# Mutating an antibody against a helix-hairpin-helix protein

The target is a helix-hairpin-helix domain-containing protein from a Gammaproteobacteria bacterium, possibly just one domain of it. The site spans short helices and their connecting loops in the latter half of the sequence.

Target: MKLISQSAVLATFLFSATLNASPVNINTASASDIAKSLSGIGMSKAQQVVKYRQKNGNFQNAADIVLVKGIGSSTYEKNKADILIK

Starting antibody Fv: VH: QVQLVQSGAEVKKPGSSVKVSCKASGGSFSFYVISWVRQAPGQGLEWMGGILRIVGGANYAQKFQGRVTITADESTSTAYMELSSLRSEDTAVYYCARIDLNDSSDPGYRSDGFDIWGQGTTVTVSS VL: QSALTQPASVSASPGQSITISCTGTSSDIGDSDDVSWYQQHPGKAPKLLIFDVSKRPSGVSHRFSGSKSGNTASLTISGLQAEDEADYYCSSSPLPRGLVFGTGTKVTVL

Predicted structure:
Amino acid sequence: MKLISQSAVLATFLFSATLNASPVNINTASASDIAKSLSGIGMSKAQQVVKYRQKNGNFQNAADIVLVKGIGSSTYEKNKADILIK
Amino acid sequence: QVQLVQSGAEVKKPGSSVKVSCKASGGSFSFYVISWVRQAPGQGLEWMGGILRIVGGANYAQKFQGRVTITADESTSTAYMELSSLRSEDTAVYYCARIDLNDSSDPGYRSDGFDIWGQGTTVTVSS
Amino acid sequence: QSALTQPASVSASPGQSITISCTGTSSDIGDSDDVSWYQQHPGKAPKLLIFDVSKRPSGVSHRFSGSKSGNTASLTISGLQAEDEADYYCSSSPLPRGLVFGTGTKVTVL
């Protein structure tokens, strides 16, 4: 049971690594969901996304994510198809 | 190597408008935040507004809302600031300045300060 | 939206250290990571000294350092030199995506 579990977990982890970016609504999602969904955005940056929208109001465009500290052009371009505002 | 080059000095009459240009060398314009900052003689720095081309809009300081229009032309890497209904108190040096949101060479790193400034454009409003 | 408060002037002798304060509200300074400092010599455009409260751009002397405590940001100039005689401005980017400068501080080297 434990050996099969670890092999299944490893295979699931490797499969998830090949599909690291997935759609997420940056106006409603938790920091945890943002970090899981967007490549190059870990928990610290995802918390900054949530802090930004709480302080500034909802993002009006996906590109507005570059206004969040620590998120620049490369992270935006990598994820732009997966950054939803609605 | 990146420079911001502004248009030349202007002498204007009250009630007219002025449009100042700010051309960026190097062509990385779409991720530049271009802001306009003015400084009246003997006074401090005053932010007027800014534009970020990739997000398509300009933001203005409340004091200038309704009198200032900031635009950008990505094909020429040039930002513009137009100030209408000029008064004598609009006599100042007008600067453009940039924040670069491009982090291609160092992902996740950005300088969030105005690291490049134009040379300034003197606008004199007199009757 | 009020300008950030700085002392009008500060003076000291060469080799001494000075500190320039920049005070705002919690939204301007206390909760902000976007505090910057600029040096301006007469007739020149401002030059960035410090960004993100305490970071120095490449080419800026280690004699310049920035910090923040509560609603007050500070610029420290150690080993004061004649060329440090200039005007100094802080800035913050309060909501929504606006920017505000401090009132400016004239530094005189005695």
């Amino acid at each position: 049971m434990k050996l099969i579990s670890q092999s299944a977990v490893l295979a699931t982890f490797l499969f998830s690594a090949t599909l690291n970016a997935s759609p997420v609504n940056i106006n409603t999602a938790s920091a945890s969901d943002i970090a899981k969904s967007l490549s190059g955005i870990g928990m610290s940056k995802a918390q900054q996304v949530v802090k930004y929208r709480q302080k500034n109001g909802n993002f009006q465009n996906a590109a507005d994510i570059v206004l969040v500290k620590g998120i620049g052009s490369s992270t935006y371009e990598k994820n732009k198809a997966d950054i939803l505002i609605k | 190597q990146v420079q911001l080059v502004q248009s030349g000095a202007e002498v204007k009459k009250p009630g007219s408008s002025v449009k100042v240009s700010c051309k960026a060398s190097g062509g990385s314009f779409s991720f530049y935040v271009i802001s306009w900052v003015r400084q009246a003689p003997g006074q401090g720095l005053e932010w007027m507004g800014g534009i970020l081309r990739i997000v398509g809009g300009a933001n203005y300081a409340q004091k200038f809302q309704g009198r200032v229009t900031i635009t950008a032309d990505e094909s020429t890497s040039t930002a513009y600031m137009e100030l209408s209904s000029l008064r004598s108190e609009d006599t100042a040096v007008y600067y453009c300045a940039r924040i670069d949101l491009n982090d291609s060479s160092d992902p996740g790193y950005r300088s969030d300060g105005f690291d490049i400034w134009g040379q300034g454009t003197t606008v004199t409003v007199s009757s | 939206q009020s300008a950030l408060t700085q002392p009008a002037s500060v003076s000291a002798s060469p080799g001494q250290s000075i500190t320039i304060s920049c005070t705002g509200t919690s939204s301007d300074i206390g909760d902000s990571d976007d505090v910057s400092w600029y040096q301006q010599h007469p007739g020149k455009a401002p030059k960035l000294l410090i960004f993100d409260v305490s970071k120095r751009p490449s080419g800026v002397s280690h004699r310049f350092s920035g910090s923040k405590s509560g609603n007050t940001a500070s610029l420290t100039i150690s080993g004061l030199q004649a060329e440090d005689e200039a005007d100094y401005y802080c800035s913050s980017s309060p909501l929504p995506r606006g920017l505000v400068f401090g009132t400016g501080t004239k530094v005189t080297v005695l």

All structures and outcomes here are computed predictions, which real binding may not follow. Binder residues are marked HC (heavy chain) or LC (light chain), and unmarked residues are the target's. Numbering is sequential along each chain. Each mutant is made from and compared with the template, the best design so far.

## Mutant 1

Problem: HC Phe31 rests against Ser73 and Tyr76, while HC Asp103 touches Gly72 and hydrogen-bonds to Ser73 and Ser74. What do HC p.Phe31Leu and HC p.Asp103Tyr do together?

Solution: The pair is expected to hurt. The complex cannot be modelled confidently, and either the lost ring or the lost carboxylate could be responsible.

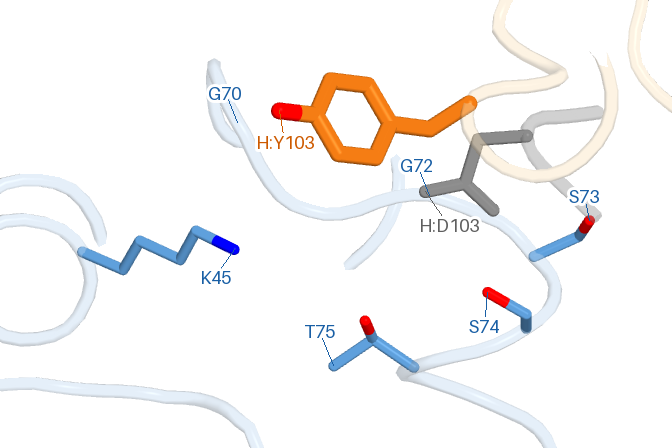
HC p.Asp103Tyr near Gly72, Ser73 and Ser74, with the old side chain gray, the new one orange and target residues blue. The close-ups each come from a single predicted structure, whose polar contacts are dashed; the description keeps to bonds found in a majority of the models.

## Mutant 2

Problem: HC Asp103, in CDR-H3, meets the backbone NH region of Ser73 and Ser74, where a helix begins. What follows from HC p.Asp103Thr alone?

Solution: Predicted affinity decreases, and no reliable pose emerges. A helix's first turn exposes NH groups and a partial positive charge, which probably suit aspartate better than neutral threonine.

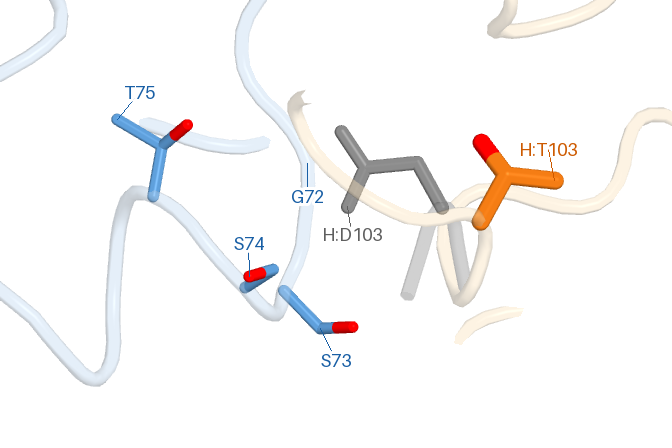
HC p.Asp103Thr beside target residues Gly72 to Thr75.

## Mutant 3

Problem: Neither HC Gly57 nor LC Arg97 touches the target consistently. How do HC p.Gly57Thr and LC p.Arg97Ile fare?

Solution: This is expected to be a stronger binder and becomes the template. HC Thr57 only grazes Asn61, but LC Ile97 and HC Leu52 now pack against Leu67, and HC Phe31 reaches Val66. Covering this hydrophobic patch plausibly helps, though neither mutation is tested alone.

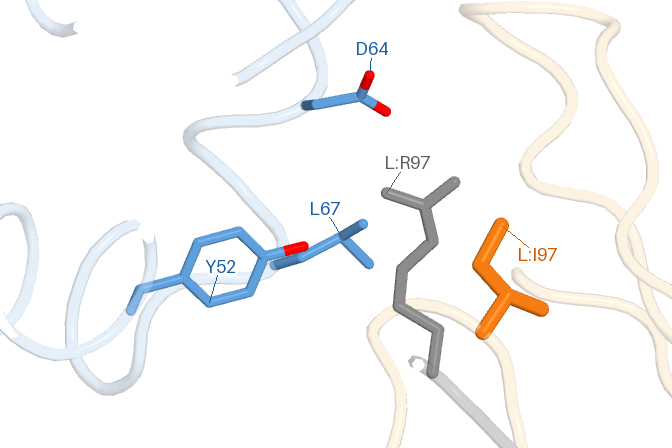
LC p.Arg97Ile with Tyr52, Asp64 and Leu67.

## Mutant 4

Problem: HC Val55 contacts Asn61 and Ala63, HC Asp103 binds the helix start, and LC Asp31 brushes Lys51. What happens with HC p.Val55Ala, HC p.Asp103Leu and LC p.Asp31Glu?

Solution: Predicted affinity decreases. HC Ala55 keeps Ala63 and makes a backbone hydrogen bond to Asn61, but HC Leu103 and LC Glu31 find no steady partner. Backbone bonds from HC Leu101 to Ser73 and HC Arg110 to Ile71 also disappear, suggesting that CDR-H3 loosens.

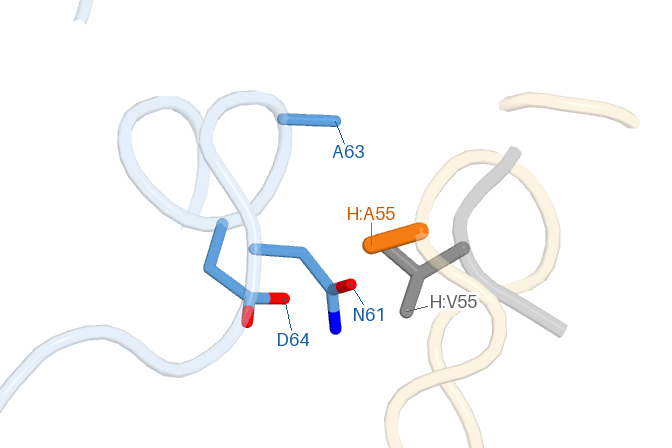
HC p.Val55Ala with Asn61, Ala63 and Asp64.

## Mutant 5

Problem: In the current template, HC Asp103 still hydrogen-bonds to Ser73 and Ser74. How does HC p.Asp103Thr behave in this background?

Solution: It is again expected to hurt, leaving the pose uncertain. The added packing around Leu67 apparently cannot compensate for the carboxylate.

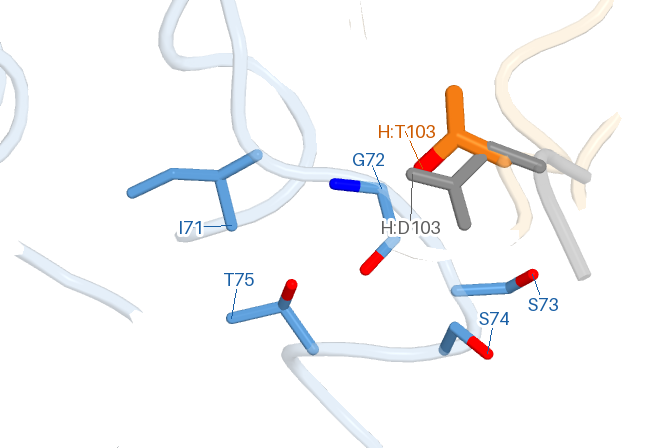
HC p.Asp103Thr alongside target residues Ile71 to Thr75.

## Mutant 6

Problem: HC Ile54 touches Ala63, and LC Ser27 grazes Lys55. HC Leu101 packs against Val66 and shares a backbone hydrogen bond with Ser73. What comes of HC p.Ile54Leu, HC p.Leu101Gly and LC p.Ser27Arg?

Solution: The mutant is expected to be a much weaker binder, with no dependable pose. Glycine may uncover Val66 and make CDR-H3 floppier, while arginine may repel Lys55, but these effects cannot be separated.

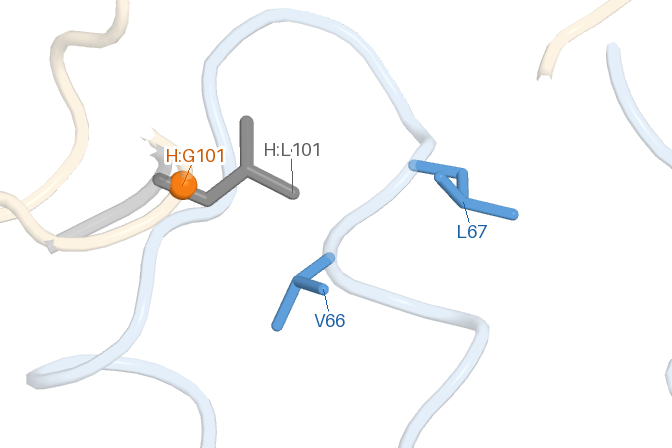
HC p.Leu101Gly near Val66 and Leu67.

## Mutant 7

Problem: HC Asp112 forms a salt bridge with Lys69. What does the longer acid of HC p.Asp112Glu do?

Solution: Predicted affinity is essentially unchanged, so the template stays. Glutamate keeps the bridge and also lies against Lys69, whose flexible side chain probably accommodates either length.

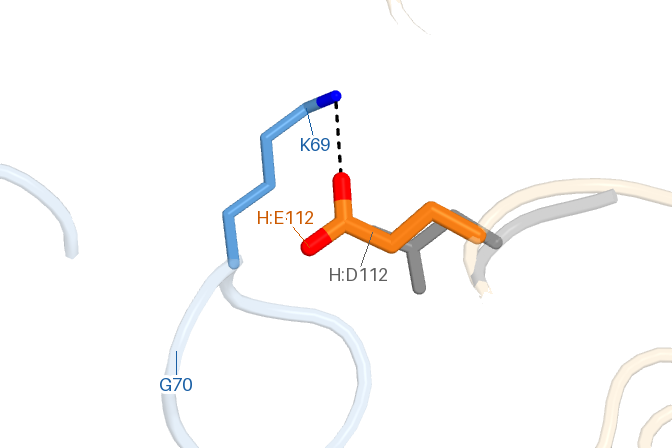
HC p.Asp112Glu with Lys69 and Gly70.

## Mutant 8

Problem: LC Pro94, in CDR-L3, lightly touches Lys55 and Asn56. What is the effect of LC p.Pro94Glu?

Solution: It is expected to make little difference and is not kept. LC Glu94 forms a salt bridge with Lys55, and HC Thr57 hydrogen-bonds to Asp64. However, LC Pro96 leaves Tyr52 and Asn56, and HC Ile54 loses its packing on Ala63, so gains and losses may cancel.

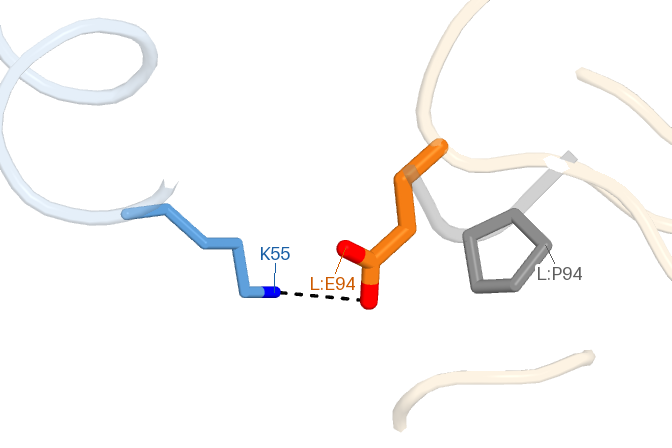
LC p.Pro94Glu beside Lys55, with the old binder superimposed on the new pose.

## Mutant 9

Problem: HC Ile54, in CDR-H2, sits against Ala63. How does HC p.Ile54Phe compare?

Solution: Predicted affinity decreases. The ring retains Ala63 and reaches Tyr76, but HC Val55 loses Ala63 and LC Pro96 loses Tyr52. The extra bulk may shift the binder off its other contacts.

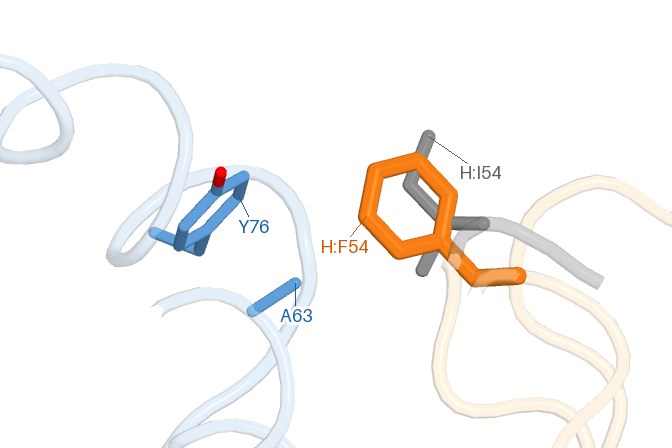
HC p.Ile54Phe with Ala63 and Tyr76.

## Mutant 10

Problem: HC Pro107 skims Ser74, and LC Pro96 packs against Tyr52 and Asn56. What results from HC p.Pro107Val with LC p.Pro96Ile?

Solution: A weaker binder is expected, and its placement is uncertain. Proline restricts the backbone, so either replacement might disturb the shape of its loop.

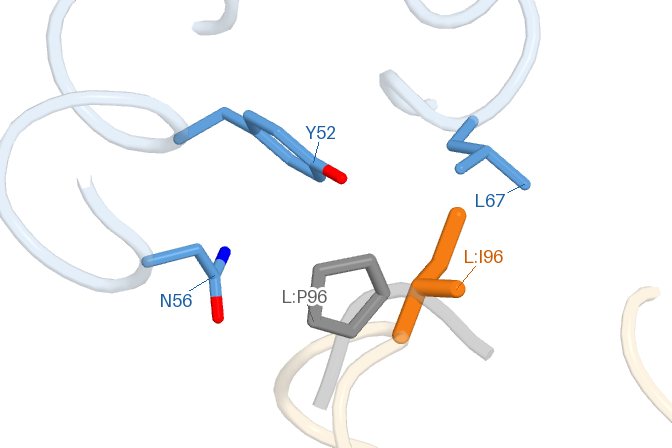
LC p.Pro96Ile near Tyr52, Asn56 and Leu67, with the mutant superimposed on the template's pose.

## Mutant 11

Problem: HC Val55 lies against Asn61 and Ala63, and HC Asp103 bonds to Ser73 and Ser74. What do HC p.Val55Arg and HC p.Asp103Ser bring?

Solution: Together they are expected to hurt. HC Arg55 trades valine's contacts for a salt bridge with Asp64. HC Ser103 touches Ser74 but hydrogen-bonds only through its backbone, to Ser73, and HC Asn102 loses its bond to Ser73. The thinner network may outweigh the new bridge.

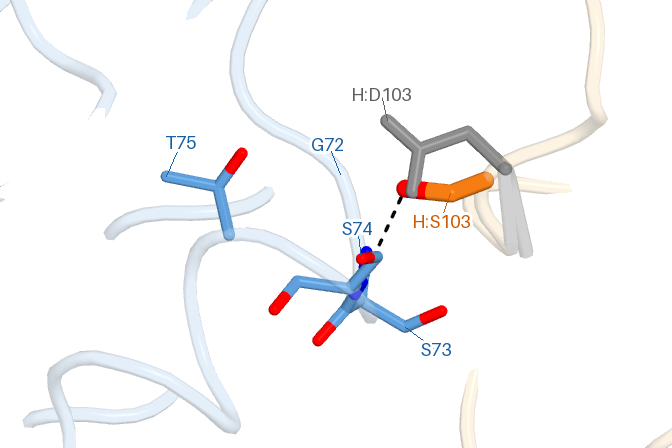
HC p.Asp103Ser beside target residues Gly72 to Thr75.

## Mutant 12

Problem: HC Val55 offers Asn61 and Ala63 a nonpolar side chain. What happens when HC p.Val55Thr swaps a methyl for a hydroxyl?

Solution: Predicted affinity increases greatly, making this the new template. HC Thr55 keeps both contacts and hydrogen-bonds to Asp64, as HC Thr57 now does too. Threonine likely preserves valine's fit while giving the carboxylate a donor, outweighing packing lost at HC Ile54 and LC Pro96.

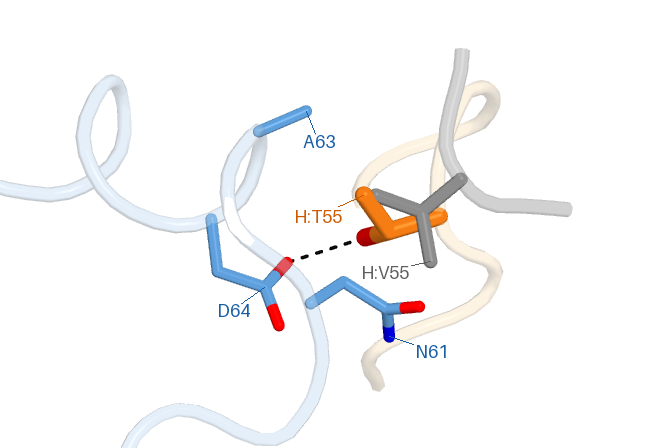
HC p.Val55Thr with Asn61, Ala63 and Asp64.

## Mutant 13

Problem: HC Arg53, HC Gly108 and LC Pro94 have no consistent target contact in this template. How do HC p.Arg53Ala, HC p.Gly108Asp and LC p.Pro94Glu fare?

Solution: The set is expected to help and is carried forward. Of the three, only LC Glu94 engages the target, forming a salt bridge with Lys55, while some CDR-H3 contacts fade. That mutation was neutral alone in mutant 8, so contacts do not fully explain the gain. A more negative binder may suit the site's lysines.

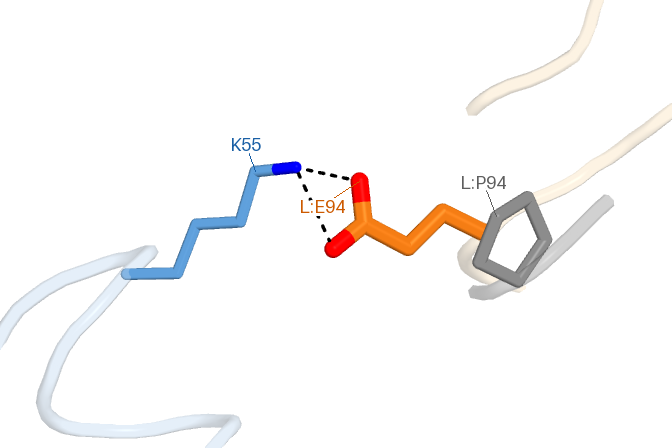
LC p.Pro94Glu next to Lys55.

## Mutant 14

Problem: HC Ile54 now only brushes Ala63, HC Asn102 grazes Ser73, and HC Phe114 has no steady contact. What follows from HC p.Ile54Met, HC p.Asn102Phe and HC p.Phe114Met?

Solution: This is expected to be a weaker binder. HC Met54 packs against Ala63 and Tyr76, while HC Phe102 and HC Met114 add no contacts. HC Asp112 loses its salt bridge with Lys69, perhaps because CDR-H3 shifts.

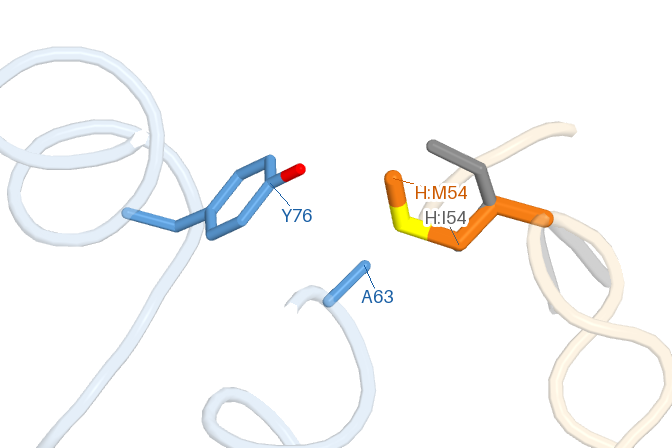
HC p.Ile54Met with Ala63 and Tyr76.

## Mutant 15

Problem: HC Phe31 covers Val66, Ser73 and Tyr76, HC Val33 skims Leu67, and LC Leu95 rests against Tyr52. What is the effect of HC p.Phe31Glu, HC p.Val33Ile and LC p.Leu95Gly?

Solution: Predicted affinity decreases sharply, and no trustworthy pose is found. Glutamate would put a charge against a largely nonpolar surface, and glycine would uncover Tyr52. Either could contribute.

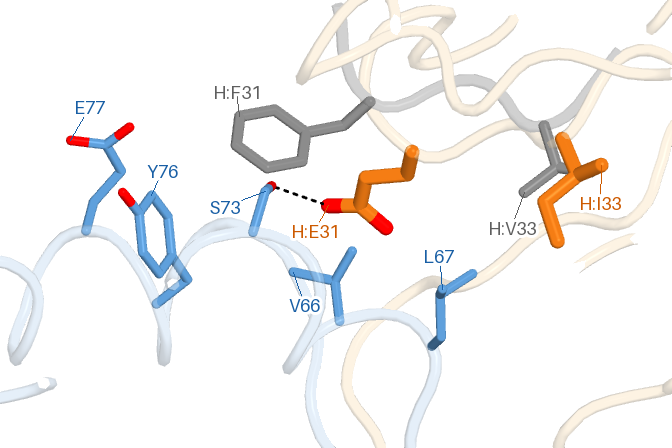
HC p.Phe31Glu and HC p.Val33Ile near Val66, Leu67, Ser73 and Tyr76.

## Mutant 16

Problem: HC Thr55 contacts Asn61 and Ala63 and hydrogen-bonds to Asp64. What does HC p.Thr55Ile do?

Solution: It is expected to hurt badly. Isoleucine still packs against Asn61 and Ala63 but loses Asp64. Like valine, it is branched yet lacks a hydroxyl, which points to the hydrogen bond as threonine's advantage.

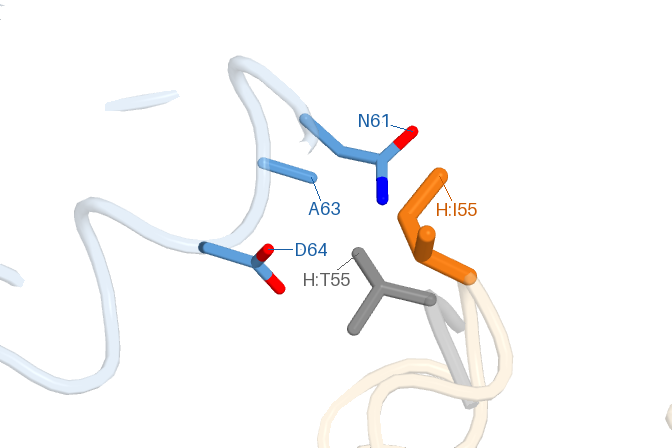
HC p.Thr55Ile with Asn61, Ala63 and Asp64.

## What the target wants from a binder

Mutant 13 is the best design overall, expected to be a much stronger binder than the start. It carries HC p.Arg53Ala, HC p.Val55Thr, HC p.Gly57Thr, HC p.Gly108Asp, LC p.Pro94Glu and LC p.Arg97Ile.

Final design: VH: QVQLVQSGAEVKKPGSSVKVSCKASGGSFSFYVISWVRQAPGQGLEWMGGILAITGTANYAQKFQGRVTITADESTSTAYMELSSLRSEDTAVYYCARIDLNDSSDPDYRSDGFDIWGQGTTVTVSS VL: QSALTQPASVSASPGQSITISCTGTSSDIGDSDDVSWYQQHPGKAPKLLIFDVSKRPSGVSHRFSGSKSGNTASLTISGLQAEDEADYYCSSSELPIGLVFGTGTKVTVL

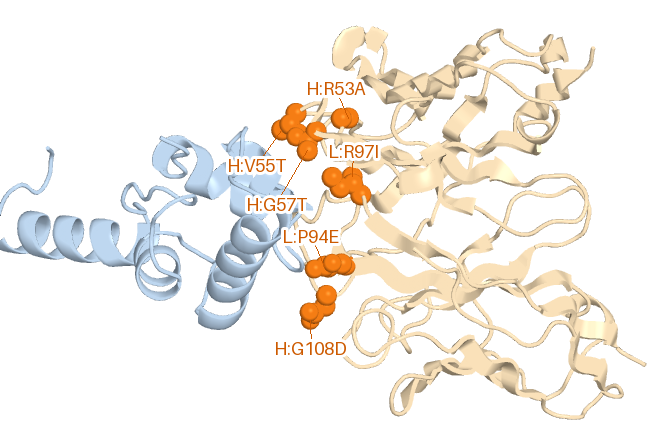
The final complex, with the target pale blue, the binder pale orange and side chains differing from the start as orange spheres.

The predictions favor a compact hydrogen-bond donor facing Asp64, best shown by HC Thr55 and accompanied by HC Thr57. They also favor aspartate at HC 103, capping the helix that begins at Ser73, with HC Leu101 and HC Arg110 bonding to nearby target backbone.

The favored design covers Val66, Leu67 and Tyr76 with hydrophobic side chains from HC Phe31, HC Leu52, HC Leu101, LC Pro96 and LC Ile97, while LC Leu95 covers Tyr52. Acids surround Lys69: LC Asp34, LC Asp52 and HC Asp112, where glutamate does about as well. LC Glu94 pairs with Lys55, though without a demonstrated benefit of its own.

The predictions argue against replacing HC Asp103, putting a purely nonpolar side chain at HC 55, or adding an aromatic ring at HC 54. Less certainly, since these mutations come only in groups, they discourage replacing the hydrophobic contacts with glycine or a charge, and removing HC Pro107 or LC Pro96.